Scientist: The surface this antibody Fv covers is a patch of strands and loops on ThiS, a sulfur carrier protein from Microbulbifer.

The target is: MRIFVNGEARIVEGSPDLASLLQQMEYSGETFAVAVNGDFVPRSEYPRTQIQDGDTLDVVAPVVGG

The starting design is: VH: QVQLVQSGAEVKKPGSSVKVSCKASGGSLNSYLISWVRQAPGQGLEWMGWIYNPIGYTNYAQKFQGRVIITADESSNTAYMELNSLKSEDTAVYYCAKIHLYDEDDDDYTYTWYLDIWGQGTMVTVSS VL: DIVLTQTPLSLPVSLGDQASISCRSSQSLLNSNGNNYLHWYLQKPGQSPKLLIYKASTRASGVPDRFSGSGSGTDFTLKISRVEAEDLGVYFCSQSLKFRSATFGAGTKLELK

This is the structural model for those sequences.
């Protein structure tokens, strides 16, 4: 499937949930905010959020101050 | 304490462009989402777009798509908003503001989106 | 597009009065995470807007407890229990239900009679 992450096209195998997708893309270690098609997704809902062809993701990491 | 300091007022002719700067102090701009909002005299607030500085990722309000360019320069710790093809109705105070993405009182990542730190504003006057 | 309608547009008061400002949304601002993505800003004369209340009812740091927000879904209210001179200015509601956009109400001017 083809999705868009932070405005860049990505080719993704199968139909992953958001948790699996973030792991494939190596988002790790830091707290970040994720929106799927403009809707914020709480971290507890990542495994239940199915990613579909053409989905647009915003993945932004709030920076730990200081 | 992060602070946002904007460039000074400008007077422009119709058809020209303006580029407003927004310098961050007390923290790295590369850590923030920066939003731009304008306010015409005697009018309300109008969101223009934001930039996610670490990668230069922008999103623009539909009304400004094609006329606005939002950029950031890590080396100078400064964000910029450029508005092209100016018209008299673009006369406004232009603000930069930091987007806050999370509720500090909630450890389960309940995210919210609001503007918590604002620059002082830059008056842009478009007159012939 | 989500339209926010504020009433009243002008609210003349005496110091010490209670004030109440309404914000109505064309769509529900209640996210599936249980939060209302409706915020309030105060713009004092000659100043930038400042955050007052976020998520409908949570006061921002340093905001006096005479300010309170309430409501859910489409109907929201900001109350000031006892107006002080420093509270004069224009109050804006704002929504951020979607990450890639925000809209603002037209504003309510709180001013002396």
């Amino acid at each position: 499937m083809r999705i868009f992450v932070n405005g860049e096209a990505r080719i993704v195998e199968g139909s992953p949930d958001l948790a699996s997708l973030l792991q494939q893309m190596e988002y790790s270690g830091e707290t970040f905010a994720v929106a799927v098609n403009g809707d914020f997704v709480p971290r507890s809902e990542y495994p239940r959020t199915q990613i579909q062809d053409g989905d647009t993701l915003d993945v932004v990491a709030p920076v730990v101050g200081g | 304490q992060v602070q946002l300091v904007q460039s000074g007022a400008e007077v422009k002719k119709p058809g020209s462009s303006v580029k407003v700067s927004c310098k961050a102090s007390g923290g790295s701009l590369n850590s923030y989402l920066i939003s731009w909002v304008r306010q015409a005299p005697g009018q309300g607030l109008e969101w223009m777009g934001w930039i996610y500085n670490p990668i230069g990722y922008t999103n623009y309000a539909q009304k400004f798509q094609g006329r606005v360019i939002i950029t950031a320069d890590e080396s100078s710790n400064t964000a910029y908003m450029e508005l092209n093809s100016l018209k008299s109705e673009d006369t406004a105070v232009y603000y930069c503001a930091k987007i806050h993405l999370y509720d500090e009182d909630d450890d389960d990542y309940t995210y919210t989106w609001y503007l918590d730190i604002w620059g002082q504003g830059t008056m842009v006057t478009v007159s012939s | 597009d989500i339209v926010l309608t504020q009433t009243p547009l002008s609210l003349p008061v005496s110091l010490g009065d209670q004030a109440s400002i309404s914000c109505r949304s064309s769509q529900s601002l209640l996210n599936s995470n249980g939060n209302n993505y409706l915020h309030w800003y105060l713009q004092k004369p000659g100043q930038s807007p400042k955050l007052l209340i976020y998520k409908a009812s949570t006061r921002a740091s340093g905001v006096p407890d005479r300010f309170s927000g309430s409501g859910s879904g489409t109907d929201f209210t900001l109350k000031i229990s006892r107006v002080e001179a420093e509270d004069l200015g224009v109050y804006f509601c704002s929504q951020s239900l979607k990450f890639r956009s925000a809209t603002f109400g037209a504003g309510t001017k709180l001013e002396l009679k």

How do they fit together?

Colleague: Every structure and binding effect here is inferred by computation, not observed. Numbering runs sequentially along each chain; binder residues are marked VH or VL, and unmarked ones are the target's. The heavy-chain loops and CDR-L3 cover a nonpolar stretch formed by Ala33, Ala35, Phe40 and Val60, with acidic Asp39 and Asp58 alongside.

Scientist: The first candidate has VH Tyr32→Trp and VL Lys98→Ser. What happens?

Colleague: VH Tyr32, in CDR-H1, has no stable contact, while VL Lys98, in CDR-L3, lies against Gly38 and forms a salt bridge with Asp39. Predicted affinity increases, and both changes carry forward. The tryptophan makes no lasting contact, the serine grazes Gly38, and VL Arg100 now rests on that glycine. The salt bridge seems dispensable, perhaps because exposed charges are already well solvated.

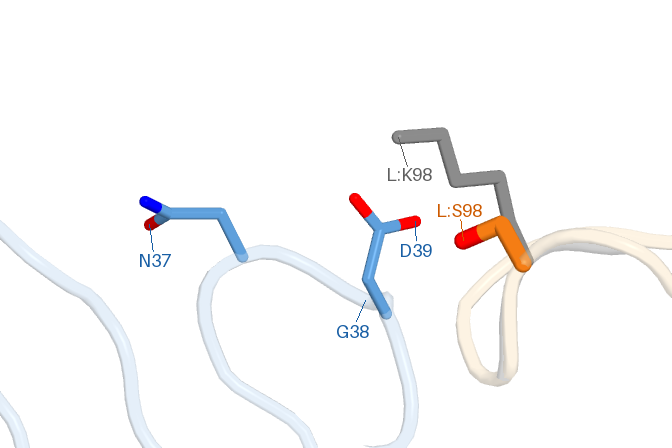
VL Lys98→Ser beside Gly38 and Asp39, with the old side chain gray, the new one orange and the target blue. These views use one predicted model apiece and draw its polar contacts as dashes; a bond that most other predictions lack is treated as absent in the text.

Scientist: What about VH Tyr52→Phe with VH Tyr111→Phe?

Colleague: VH Tyr52, in CDR-H2, covers Val60 and hydrogen-bonds to the Ala61 backbone. VH Tyr111, in CDR-H3, meets Ala33, Phe40 and Pro62. Predicted affinity is far lower. Both rings still pack, VH Phe52 on Val60 and Ala61, and VH Phe111 on Phe32, Ala33 and Phe40. The Ala61 bond disappears, suggesting that a ring without its hydroxyl is insufficient, though either change could contribute.

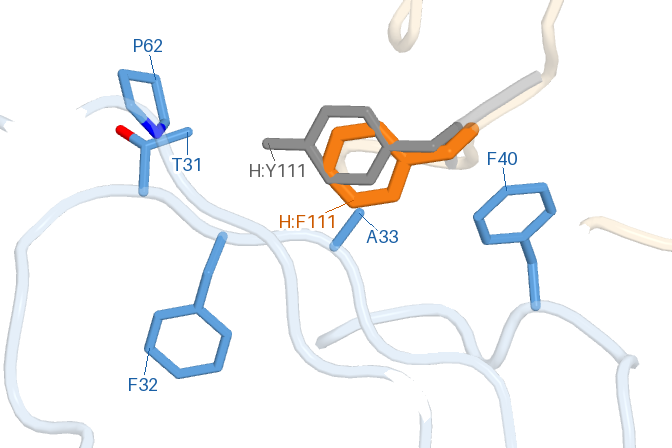
VH Tyr111→Phe near Phe32, Ala33, Phe40 and Pro62.

Scientist: And VH Tyr52→Phe, VH Tyr57→Glu and VH Asp108→Pro?

Colleague: VH Tyr52 supplies that Ala61 bond. VH Tyr57, also in CDR-H2, lies over Asn6, Gly7 and Asp58, hydrogen-bonding to the last. VH Asp108, in CDR-H3, touches Pro42 and bonds to Ser44 and the Arg43 backbone. Computed binding goes down sharply. No reliable pose emerges, so I can only suspect the cost of disturbing several polar anchors together.

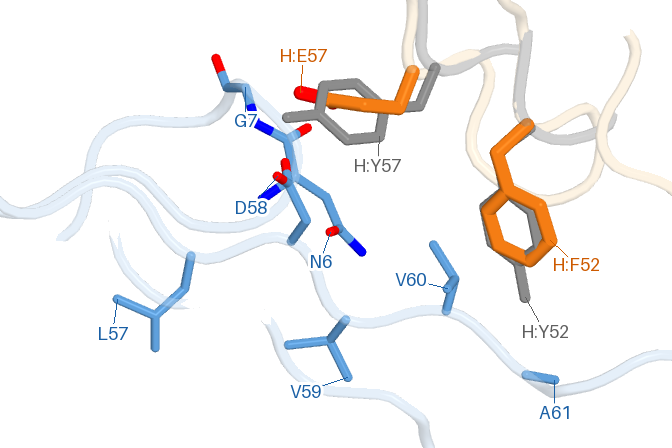
VH Tyr52→Phe and VH Tyr57→Glu, overlaid on the earlier pose near Asn6, Asp58, Val60 and Ala61.

Scientist: Suppose VH Tyr57→Glu comes with VH Asp108→Asn.

Colleague: The original residues bond to Asp58 and to Arg43 and Ser44, respectively. This is a large predicted loss. The placement is again uncertain, but glutamate would plausibly bring a negative charge close to Asp58.

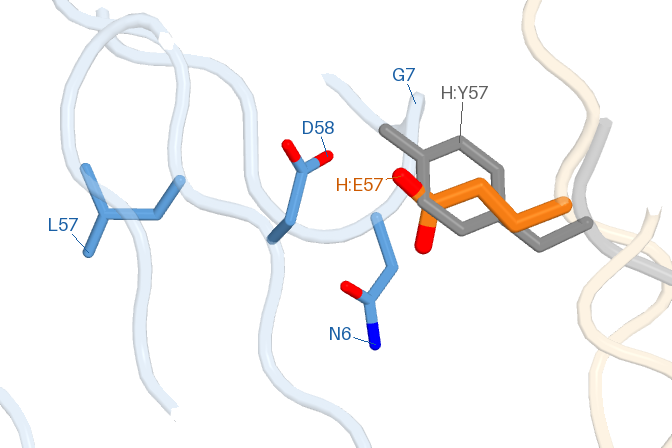
VH Tyr57→Glu, overlaid on the earlier pose near Asn6, Gly7 and Asp58.

Scientist: How do VH Tyr52→Leu and VH Thr110→Trp fare?

Colleague: VH Tyr52 engages Val60 and Ala61, while VH Thr110, in CDR-H3, only brushes Pro42. Predicted binding is greatly reduced. Leucine keeps Val60 and tryptophan packs against Pro42, but the Ala61 bond goes, as do the bonds from VH Asp108 to Ser44. Added nonpolar contact apparently cannot replace them.

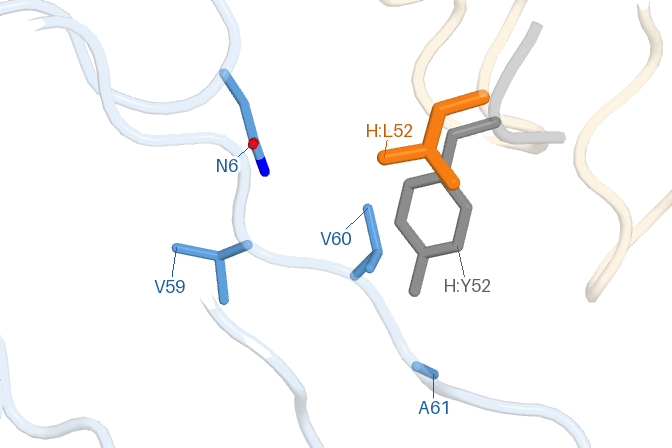
VH Tyr52→Leu beside Val60 and Ala61.

Scientist: Take VH Ser31→Asn, VH Thr58→Ala and VL Tyr37→Ala.

Colleague: VH Ser31, in CDR-H1, skims Val63. VH Thr58 in CDR-H2 and VL Tyr37 in CDR-L1 make no stable contact. Predicted affinity is higher, making this the best design so far. The asparagine lightly touches Ala61 and Val63, and the alanines stay clear. VH Tyr102 gains Pro62 and VL Asn33 gains Pro42, although VH Asp108 loses its bond to the Ser44 backbone. The loops may settle better, but no single change can take the credit.

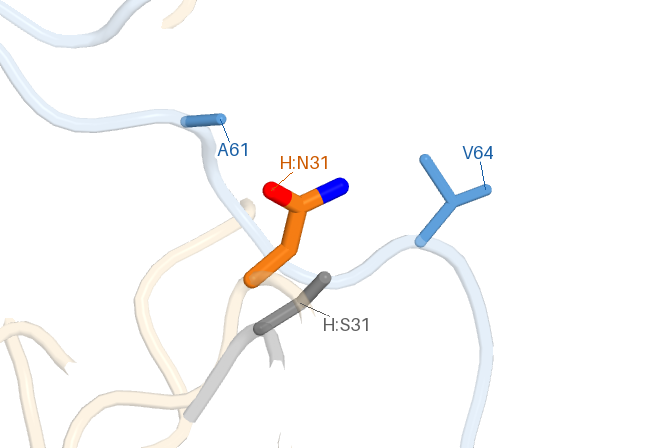
VH Ser31→Asn near Ala61 and Val64.

Scientist: What comes of VH Leu33→Tyr, VH Tyr102→Leu and VL Asn33→Tyr?

Colleague: The old residues, in CDR-H1, CDR-H3 and CDR-L1, rest on Val60, Pro62 and Pro42, respectively. Predicted affinity decreases. Those contacts survive, and VL Tyr33 adds Phe40, Val41 and a bond to the Val41 backbone. However, VH Tyr52 loses Val60 and Ala61, and VH Ile55 loses Asn6. Perhaps the added bulk displaces CDR-H2.

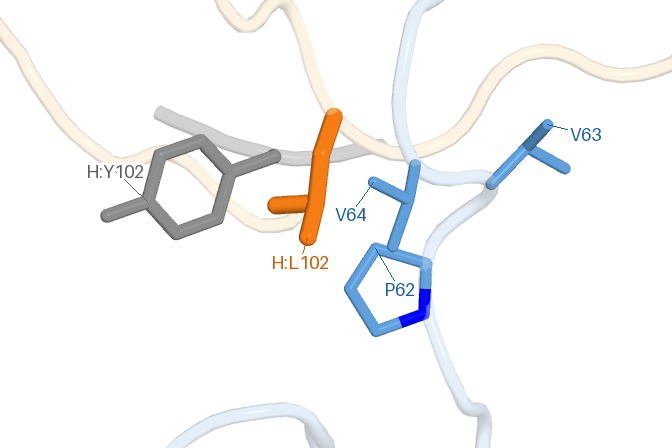
VH Tyr102→Leu beside Pro62, Val63 and Val64.

Scientist: And VL Leu97→Ser with VL Ser98→Pro?

Colleague: Both CDR-L3 residues just graze Gly38. Computed binding goes down steeply. There is no trustworthy pose to interpret. Proline restricts the backbone and might distort the loop that presents VL Phe99.

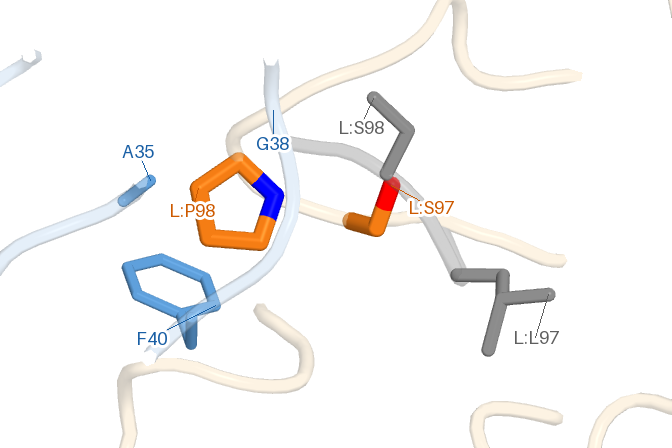
VL Leu97→Ser and VL Ser98→Pro, overlaid on the earlier pose near Ala35, Gly38 and Phe40.

Scientist: Consider VH Asp108→Glu, VH Tyr111→Phe and VL Phe99→Val.

Colleague: VH Asp108 engages Pro42, Arg43 and Ser44, and VH Tyr111 covers Ala33 and Phe40. VL Phe99 sits among Ala35, Phe40, Asp58 and Val60, with a backbone bond to Gly38. The predicted loss is large. The glutamate loses steady contact, while VH Phe111 keeps its partners and adds Val63. The valine retains the Gly38 bond but misses Val60. Incomplete filling there and the lost polar contacts could both matter.

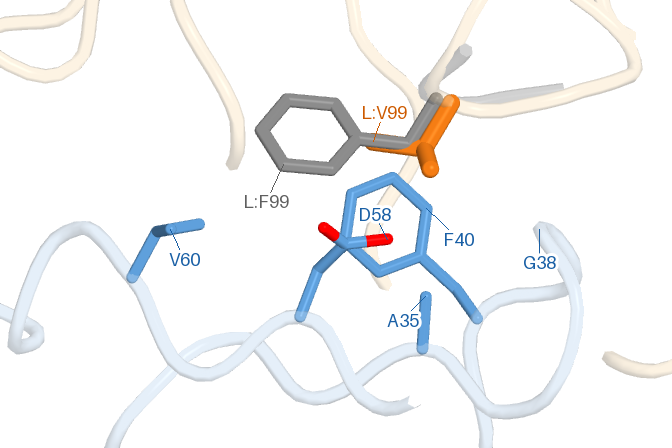
VL Phe99→Val among Ala35, Gly38, Phe40, Asp58 and Val60.

Scientist: What if only VH Tyr52→Phe and VH Tyr57→Glu are made?

Colleague: These tyrosines bond to the Ala61 backbone and Asp58. Predicted affinity ends up much lower. Phenylalanine still covers Val60, and glutamate still meets Asn6 and Gly7, but neither keeps its hydrogen bond. The glutamate's charge also sits near Asp58, probably repelling it.

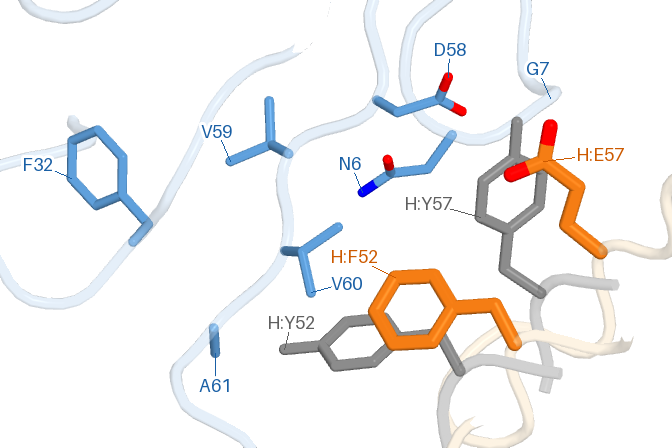
VH Tyr52→Phe and VH Tyr57→Glu near Asn6, Gly7, Asp58, Val60 and Ala61.

Scientist: How about VH Leu101→Ala with VH Thr110→Asn?

Colleague: In CDR-H3, the leucine packs against Ala33 and Phe40, and the threonine brushes Pro42. Predicted binding is strongly reduced. Alanine reaches only Phe40, asparagine has no lasting contact, and VH Tyr111 also leaves Ala33. VH Trp113 picks up Phe40, but the nonpolar patch is probably underfilled.

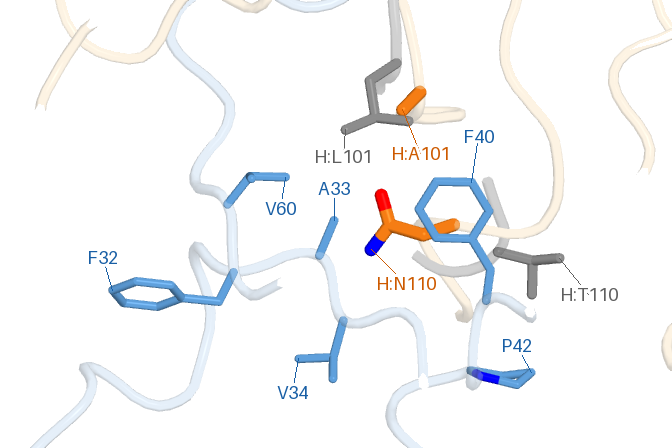
VH Leu101→Ala and VH Thr110→Asn near Ala33, Phe40 and Pro42.

Scientist: And VL Asn33→Ser with VL Arg100→Leu?

Colleague: VL Asn33 rests on Pro42. VL Arg100, in CDR-L3, touches Gly38 and forms a salt bridge with Asp58. Predicted affinity decreases markedly. Neither replacement holds a contact, the binder shifts, and VH Tyr57 loses Gly7. The Asp58 salt bridge may help position the antibody, though the serine could share the blame.

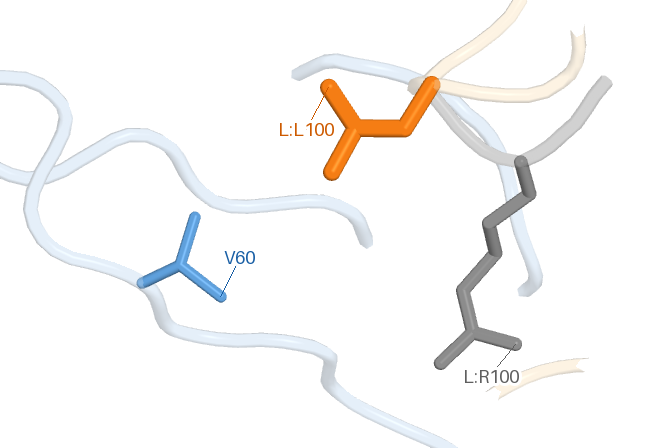
VL Arg100→Leu near Val60, with the old binder overlaid on the new pose.

Scientist: What do VH Tyr57→Glu, VH Asp108→Asn and VH Tyr111→Pro do?

Colleague: The originals engage Asn6, Gly7 and Asp58; Pro42, Arg43 and Ser44; and Ala33 and Phe40, respectively. Computed binding goes down a long way. Asparagine and proline preserve those contacts, whereas glutamate keeps only Asn6 and faces the like charge of Asp58. Repulsion is a likely contributor, along with packing lost elsewhere at Val60, Pro62 and Pro42.

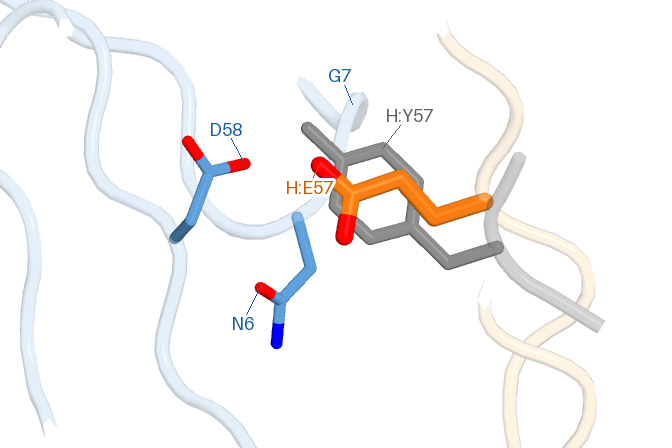
VH Tyr57→Glu beside Asn6, Gly7 and Asp58.

Scientist: Take VH Trp32→Tyr with VH Tyr57→Leu.

Colleague: VH Trp32 now skims Val63, and VH Tyr57 spans Asn6, Gly7 and Asp58. Predicted affinity is far lower. The restored VH Tyr32 has no steady partner, and leucine touches only Asn6. Since leucine is uncharged, the tyrosine's reach and hydrogen bond probably matter in themselves, although the reversal may also cost something.

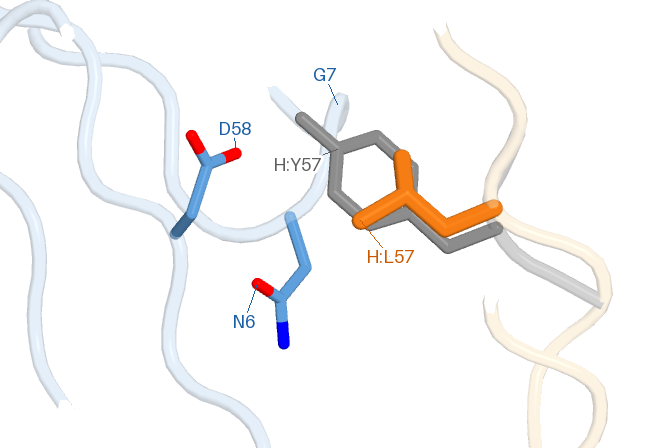
VH Tyr57→Leu beside Asn6, Gly7 and Asp58.

Scientist: What about VH Tyr52→Gly and VL Ser98→Thr?

Colleague: The tyrosine holds Val60 and Ala61, and the serine grazes Gly38. A large predicted loss follows. Threonine packs against Gly38, but glycine contacts nothing. VH Ile55 loses Asn6, VH Tyr57 loses Gly7 and VL Phe99 loses Ala35, so removing the ring may loosen its surroundings.

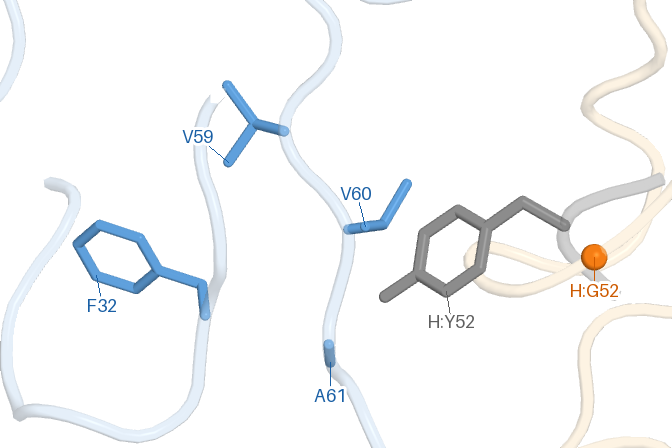
VH Tyr52→Gly near Phe32, Val60 and Ala61.

Scientist: And VH Pro54→Val with VH His100→Ala?

Colleague: Neither the CDR-H2 proline nor the CDR-H3 histidine steadily touches the target. Predicted binding is improved, and both changes are kept. The replacements make no stable contact either. VH Tyr109 leaves Arg43, packs against Thr31 and Phe32, and bonds to the Thr31 backbone, while VH Tyr102 loses Pro62 and VH Tyr111 loses Ala33. The benefit may come through loop shape, but the contacts do not settle it.

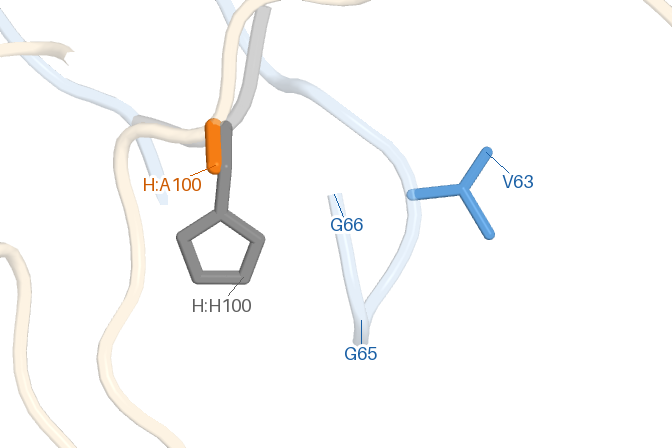
VH His100→Ala near Val63, Gly65 and Gly66.

Scientist: How do VH Glu104→Arg, VH Leu115→Ser and VL Ala102→Val fare?

Colleague: VH Glu104 brushes Gly65, while VH Leu115, also in CDR-H3, and VL Ala102, in CDR-L3, have no steady contact. Computed binding goes down sharply. None of the replacements engages the target. VH Tyr111 regains Ala33, but VH Tyr109 loses Phe32, Ala33 and its Thr31 bond, hinting at an indirect disturbance of CDR-H3.

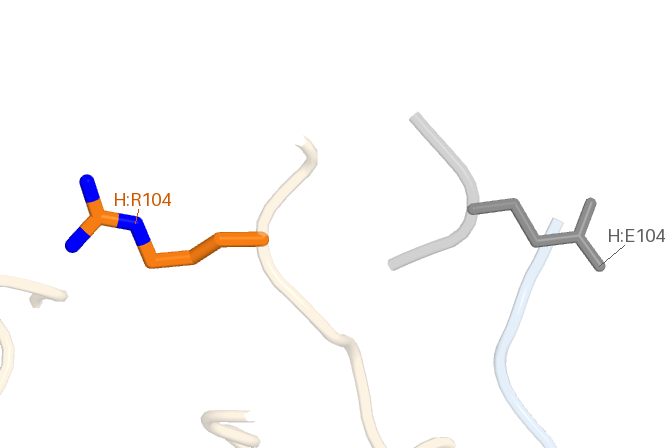
VH Glu104→Arg, with the old binder overlaid on the new pose and no target residue close enough to draw.

Scientist: Which design is best overall?

Colleague: It combines VH Ser31→Asn, VH Tyr32→Trp, VH Pro54→Val, VH Thr58→Ala, VH His100→Ala, VL Tyr37→Ala and VL Lys98→Ser. Its predicted affinity is far higher than the starting design's, and its interface is confidently modelled.

Its sequence is: VH: QVQLVQSGAEVKKPGSSVKVSCKASGGSLNNWLISWVRQAPGQGLEWMGWIYNVIGYANYAQKFQGRVIITADESSNTAYMELNSLKSEDTAVYYCAKIALYDEDDDDYTYTWYLDIWGQGTMVTVSS VL: DIVLTQTPLSLPVSLGDQASISCRSSQSLLNSNGNNALHWYLQKPGQSPKLLIYKASTRASGVPDRFSGSGSGTDFTLKISRVEAEDLGVYFCSQSLSFRSATFGAGTKLELK

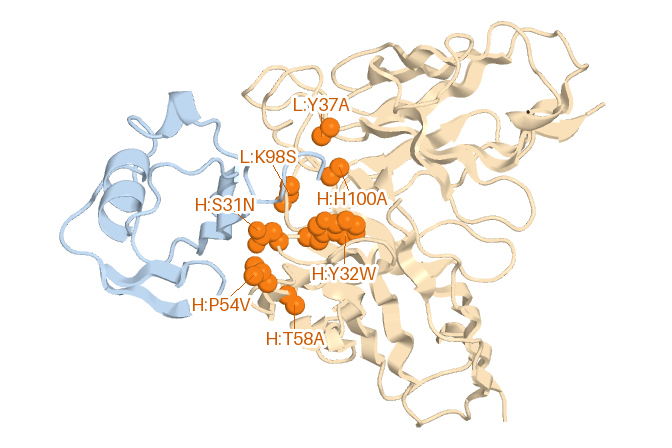
The final complex, with the target pale blue, the binder pale orange and side chains that differ from the start as orange spheres.

Scientist: So what does this target want from a binder?

Colleague: The predictions favor tyrosines at VH 52 and VH 57, which combine packing with hydrogen bonds to the Ala61 backbone and Asp58, and a positive partner for Asp58 at VL Arg100. They favor substantial nonpolar or aromatic side chains around Phe40 and Val60: VH Leu33, VH Leu101, VH Tyr111, VH Trp113 and VL Phe99. VH Tyr109 anchors at Thr31, and a small polar residue suffices at VL 98, where the final serine bonds to the Gly38 backbone.

They disfavor negative charge beside Asp58, removing those CDR-H2 hydroxyls, shrinking the central side chains and, less certainly, proline at VL 98. The predicted gains come from the rim and supporting loop positions, with the central residues kept. Because changes always come in groups, each individual preference remains an inference.